# Side-chain swaps in a nanobody against a putative glyoxalase

The target was a putative glyoxalase/bleomycin resistance protein/dioxygenase from Alphaproteobacteria.

Target sequence: MENADSTPEGYNSITPYFSVVDADRLILFLTAAFGACVIRESRYEDNRIQHARLRIGNSIIMLNESSNDYPANTSQMHLFVNDTDVAYERALKLAAVSKMEPNDRPHGDRMAGIKDPCGNIWWIATHRS

Starting nanobody (VHH): QVQLQESGGGLVQAGGSLRLSCKASGITLDDYALTWYRQAPGKERELVALIVSNGLNYTVDSVKGRFTISRDNVQNTVYLEMNNLKPEDTAVYYCNALPLNSEDDYWGQGTQVTVSS

Backbone model:
């Protein structure tokens, strides 16, 4: 960990932050669908997620259980994966809703879209140019 | 070779309990999302419950509070504890192991649960 940097090691200047209803459900979905790893978490006494950080691929995201001070929202994310069709099918098996079936894009990427159980949209792609 | 073997199904009266087991071989449970699905006659297969390596788990709303998924890494076994069973829970229950990489999942053969009124 590099103490002299203003950005902690392993982070980028921008980190997505999700505020959602049922944060545990989102963590579970991302773990099972996209191979997310929980790298840090803290919980309130009632066991709700106060703060969580997950690694997906080479990226980190953050999330919390929504509240009056941190109202829930929905986000759109673009995620590169090794195989779009496999990731899409996994997401659907885990109760995601299809937004776009896998298809080849003009630039050579294969892409699909899903909505996760918390309402976020994930555009899933494999670069093949 | 990966194999998943379900057991513990059977006939039970409404309000009763069953515990399903899914014994896994050829895998380490920590590398998988472990799930139970069910399929009732004339219906599509549906997700029931899911657990990942850190113990985080989920059950669908229709069974929330009645079913509990758990796992035992020593026995290499996933469990579905089903309480307060209802006739609408009648289905074939399938164990599934979904690798956390991009590889295909594995399915058990299924075990029948029948809940009489």
């Amino acid at each position: 960990m590099e103490n002299a940097d203003s950005t902690p090691e392993g982070y980028n200047s921008i980190t997505p932050y999700f505020s959602v209803v049922d944060a545990d459900r989102l963590i579970l979905f991302l773990t099972a669908a996209f191979g997310a790893c929980v790298i840090r978490e803290s919980r309130y006494e009632d066991n709700r997620i106060q703060h969580a950080r997950l690694r997906i691929g080479n990226s980190i995201i953050m999330l919390n259980e929504s509240s009056n001070d941190y109202p829930a929202n929905t986000s759109q994310m673009h995620l590169f994966v090794n195989d779009t069709d496999v990731a899409y099918e996994r997401a659907l098996k885990l109760a995601a809703v299809s937004k776009m079936e896998p298809n080849d894009r003009p630039h050579g990427d294969r892409m699909a879209g899903i909505k996760d159980p918390c309402g976020n949209i994930w555009w899933i792609a494999t670069h093949r140019s | 070779q990966v194999q998943l073997q379900e057991s513990g199904g059977g006939l039970v009266q409404a309000g009763g309990s069953l515990r399903l087991s899914c014994k896994a071989s050829g895998i380490t449970l920590d590398d998988y999302a472990l799930t139970w699905y069910r399929q009732a006659p004339g219906k599509e297969r549906e997700l029931v419950a899911l657990i990942v390596s850190n113990g985080l788990n989920y059950t669908v709303d229709s069974v929330k509070g009645r079913f509990t998924i758990s796992r035992d890494n020593v026995q290499n076994t996933v469990y579905l504890e089903m309480n307060n069973l209802k006739p609408e829970d009648t289905a074939v229950y399938y164990c599934n192991a979904l690798p956390l990489n991009s590889e295909d999942d594995y399915w058990g053969q299924g075990t029948q649960v029948t809940v009489s009124s």

Numbering is sequential along each chain and follows no antibody scheme. All structures, and every gain, loss or neutral effect, were computed rather than measured.

The site was largely helical. The binder's CDR2 lay against target D24, R25, I27, L28, T31, A32 and L94, while CDR3 reached target T31, R90, K93 and L94. CDR1 and framework residues completed the interface. Each candidate carried one swap in the best design so far, called the template.

## 1. L to R at position 50

Binder L50, in CDR2, rested against target L28, A32 and L94. On a first look, the swap seemed to hurt predicted binding severely. No reliable pose emerged, so no new contacts could be assigned. This nonpolar patch probably offered nothing to compensate for burying a charge.

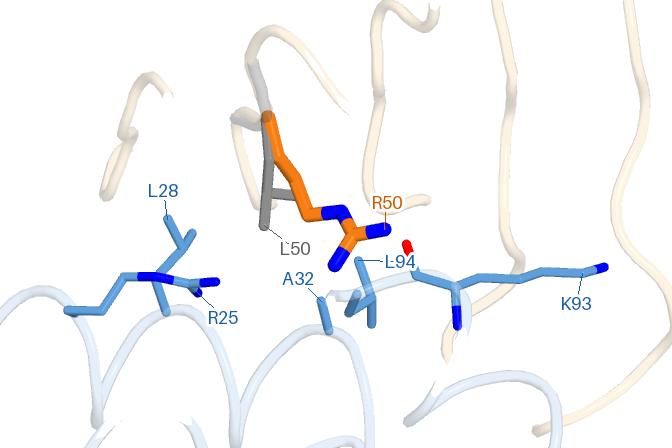
L to R at position 50, overlaid on the template's pose, with the old side chain gray, the new one orange and target R25, L28, A32, K93 and L94 blue. Only one of the repeated predictions is pictured each time, with dashes for its possible hydrogen bonds; the discussion ignores those that don't recur across predictions.

## 2. L to Y at position 100

Binder L100, in CDR3, touched target T31. When assessed, the candidate was predicted to outperform the template, and replaced it. Tyrosine met both T31 and A32 of the target, suggesting that its ring covered more of the helix surface.

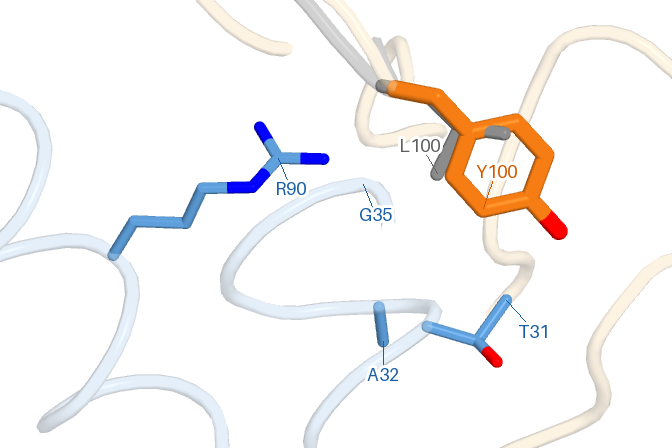
L to Y at position 100, with target T31, A32, G35 and R90.

## 3. S to P at position 102

Binder S102, in CDR3, only grazed target V86. With proline, the modelled interaction was undermined. P102 brushed target R90, and binder N101 gained a backbone hydrogen bond to that arginine. Restricting the loop's backbone may have cost more than the bond returned.

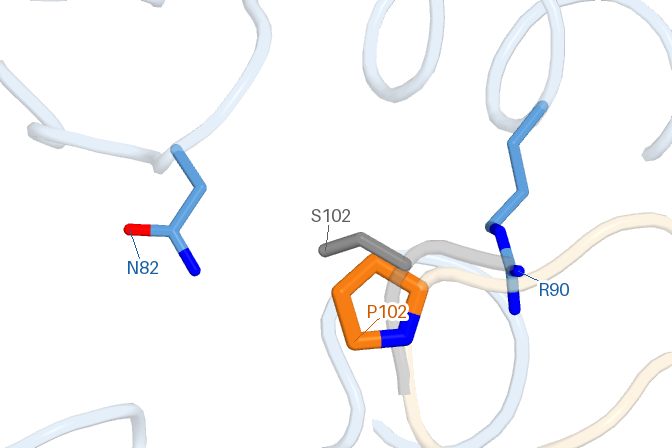
S to P at position 102, with target N82 and R90.

## 4. V to I at position 52

Binder V52, in CDR2, lay against target L28 and T31. The prediction placed this candidate above the template, and the swap was carried forward. Isoleucine had the same partners, so its extra carbon probably filled the space beside them more snugly.

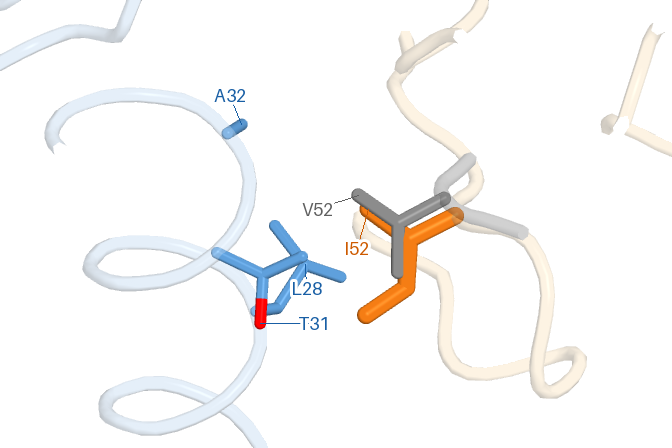
V to I at position 52, with target L28, T31 and A32.

## 5. N to P at position 101

In this template, binder N101 made a backbone hydrogen bond to target R90. The swap appeared to hurt predicted binding. Proline lost that bond and only skimmed target V86, although binder Y100 gained contact with target G35 and binder E103 with target V86. The rigid ring may have forced a less suitable loop shape.

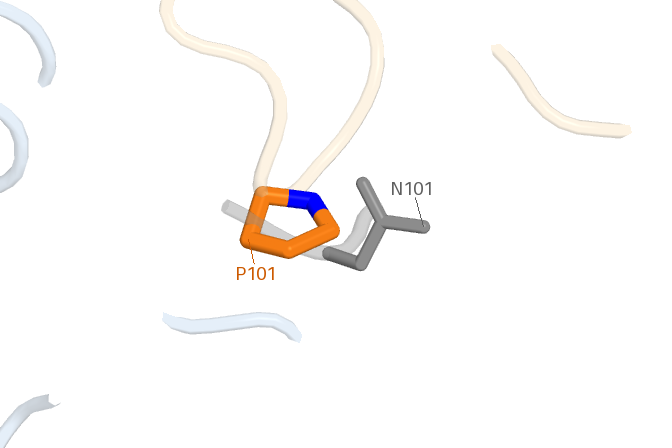
N to P at position 101, with no target residue near enough to draw.

## 6. Y to W at position 100

Binder Y100 now rested on target T31. On assessment, the candidate was predicted to fall far short of the template. Tryptophan exchanged that contact for target G35 and a backbone hydrogen bond to target R90. Its double ring was perhaps too large to sit where leucine and tyrosine had.

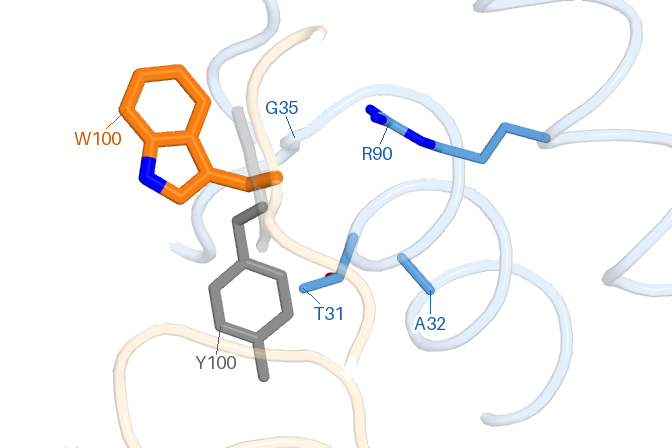
Y to W at position 100, with target T31, A32, G35 and R90.

## 7. L to W at position 98

Binder L98, in CDR3, contacted target R90 and L94. The swap left predicted binding essentially undisturbed and was not kept. Tryptophan lay along target R90 and K93, while binder D105 lost its salt bridge to K93. The new packing may have roughly offset the losses.

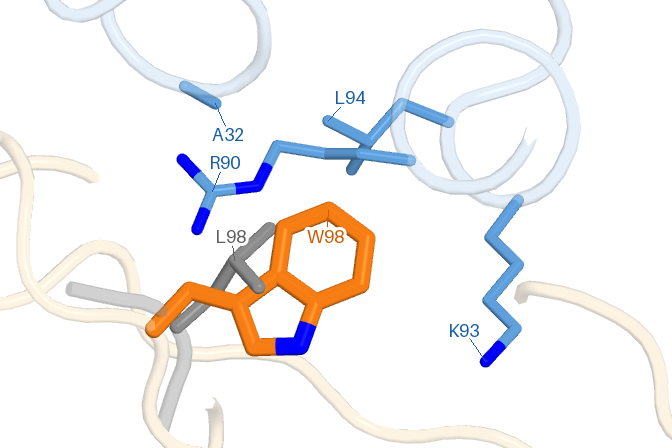
L to W at position 98, with target A32, R90, K93 and L94.

## 8. P to D at position 99

The backbone of binder P99 was hydrogen-bonded to target R90. The calculation put the candidate far below the template. Aspartate found no stable partner, and the pose shifted. Binder A33 left target A32, binder L50 left target L94, and binder Y37 lost its hydrogen bond to the backbone of target K93.

In their place, binder N54 hydrogen-bonded to target E41, binder L98 met target A32, and the backbone of binder S102 bonded to target N82. Proline had probably held CDR3 in a shape that supported the wider interface.

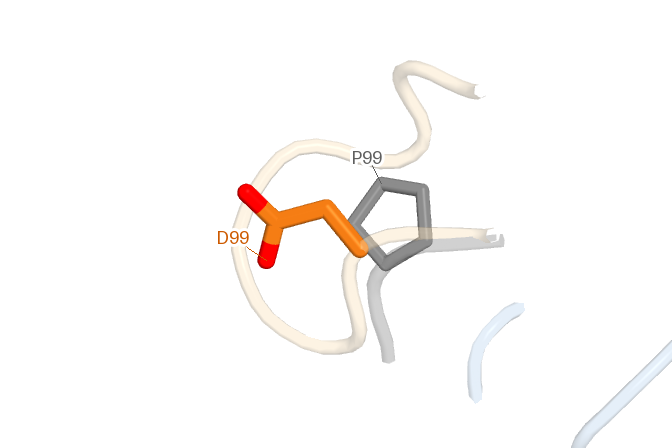
P to D at position 99, with the old binder overlaid on the new pose and no target residue near enough to draw.

## 9. N to S at position 101

Binder N101 bonded to target R90 through its backbone. The swap seemed neutral for predicted binding, and asparagine stayed. Serine preserved the hydrogen bond, which suggested that the asparagine side chain contributed little.

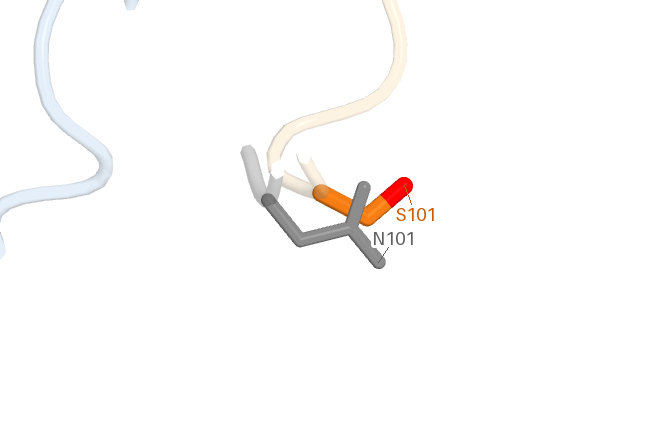
N to S at position 101, with no target residue within drawing range.

## 10. L to V at position 56

Binder L56, in CDR2, leaned on target D24 and I27. Once modelled, the candidate underperformed the template by a wide margin. Valine touched target L28 instead, and binder L50 lost contact with target A32. The shorter side chain apparently lacked the reach this position needed.

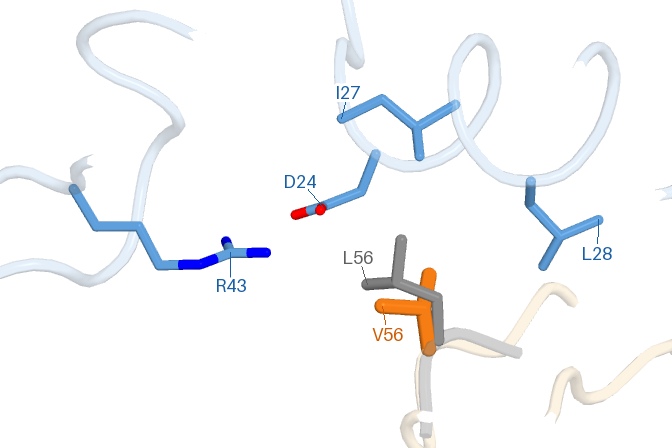
L to V at position 56, with target D24, I27, L28 and R43.

## 11. Y to R at position 58

Binder Y58, in CDR2, lay over target R25 and L28. With arginine, the computed interaction was about as strong as before, and the template stood. R58 kept both contacts and added salt bridges to target D22 and D24. These may have done little more than repay the cost of stripping water from the charges.

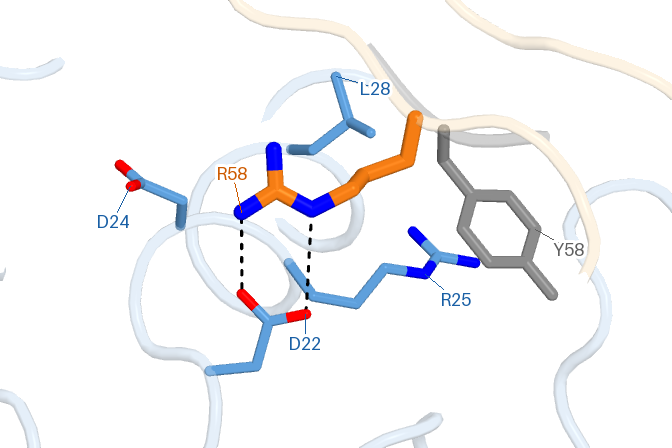
Y to R at position 58, with target D22, D24, R25 and L28.

## 12. Y to F at position 58

Binder Y58 again started against target R25 and L28. The prediction placed phenylalanine level with the template, so tyrosine remained. Both contacts survived, implying that the hydroxyl group was dispensable.

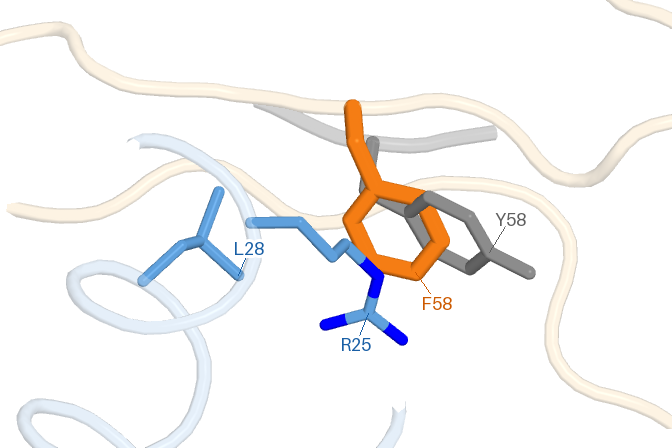
Y to F at position 58, with target R25 and L28.

## 13. I to L at position 52

Binder I52 sat against target L28 and T31. The swap appeared to weaken predicted binding. Leucine reached the same pair, but binder A33 lost contact with target A32. Because the two side chains are isomers, shape was the likely cause: isoleucine, like valine, branches next to the backbone, whereas leucine branches farther out.

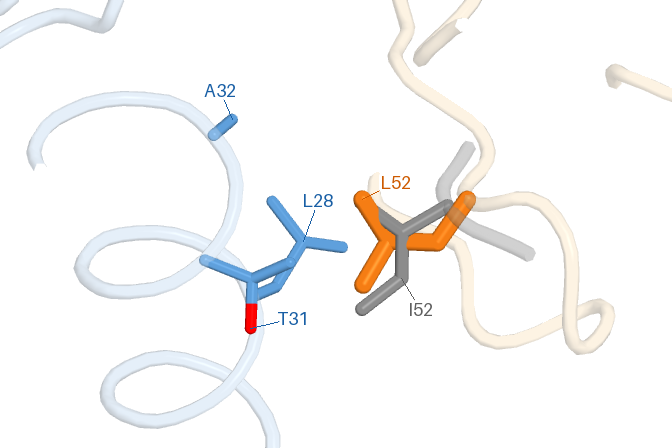
I to L at position 52, with target L28, T31 and A32.

## 14. S to V at position 102

Binder S102 made only glancing contact with target V86 and R90. The assessed candidate was predicted to outperform the template and took its place. Valine settled against target F34 and R90, and binder E103 gained a backbone hydrogen bond to R90. A compact nonpolar group probably suited the phenyl ring and the arginine's aliphatic stem, without proline's backbone restriction.

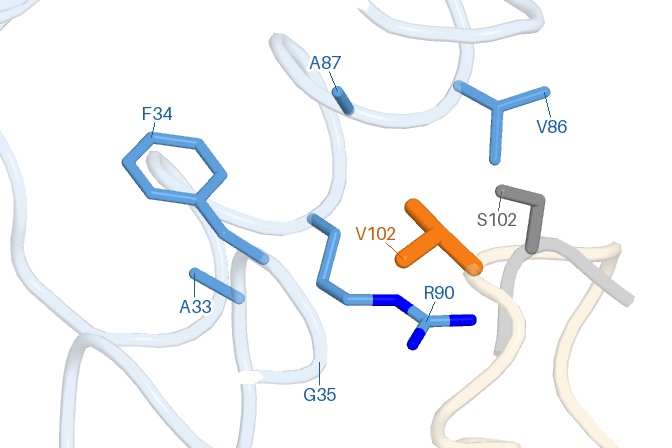
S to V at position 102, with target F34, V86, R90 and their neighbours.

## 15. N to P at position 101

With V102 beside it, binder N101 had no persistent target contact. The swap greatly undermined the predicted interaction. Proline had no persistent contact either, so contacts did not explain the result. As in candidate 5, an unsuitable constraint on the loop was a plausible cause.

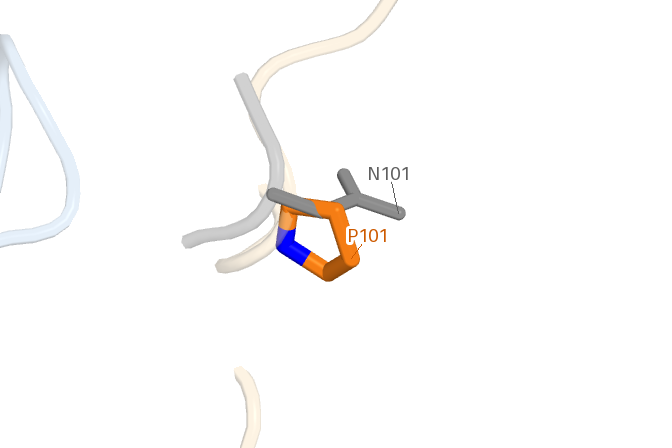
N to P at position 101, with no target residue close enough to show.

## The final design

Candidate 14 was the best overall and was predicted to bind far better than the starting nanobody. It combined V to I at position 52, L to Y at position 100 and S to V at position 102, and its interface was modelled with confidence.

Final sequence: QVQLQESGGGLVQAGGSLRLSCKASGITLDDYALTWYRQAPGKERELVALIISNGLNYTVDSVKGRFTISRDNVQNTVYLEMNNLKPEDTAVYYCNALPYNVEDDYWGQGTQVTVSS

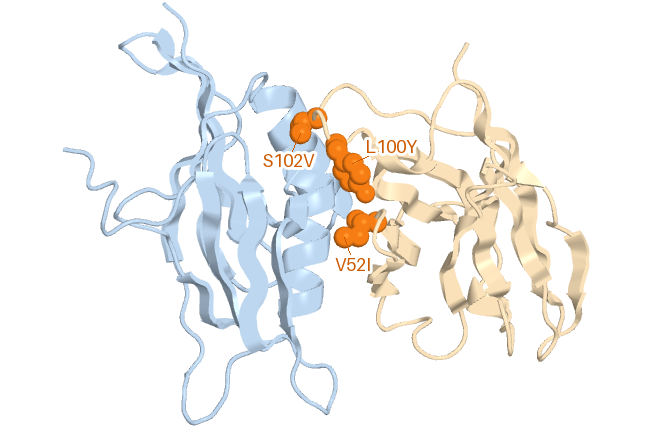
The final complex, with the target pale blue, the binder pale orange and the side chains that differ from the start as orange spheres.

## What this target wants from a binder

The predictions favored closely fitted nonpolar side chains over target I27, L28, T31, A32 and L94. In the binder's CDR2, this meant leucine at 50 and 56 and isoleucine at 52. In CDR3 they favored proline at 99, tyrosine at 100 against target T31, and valine at 102 against target F34 and R90.

Target R90 also bonded to the backbones of binder P99 and E103, while target K93 was held by binder Y37 and a salt bridge from D105. Binder A33 and L47 added packing. Of these, only P99 was tested directly.

Some binder positions were tolerant without any predicted gain: 58 accepted arginine or phenylalanine, 98 tryptophan and 101 serine. The predictions disfavored arginine at 50, leucine at 52, shortening to valine at 56, aspartate at 99, tryptophan at 100 and proline at 101 or 102. Overall, they rewarded modest improvements in fit, while an added hydrogen bond or salt bridge did not guarantee a better design.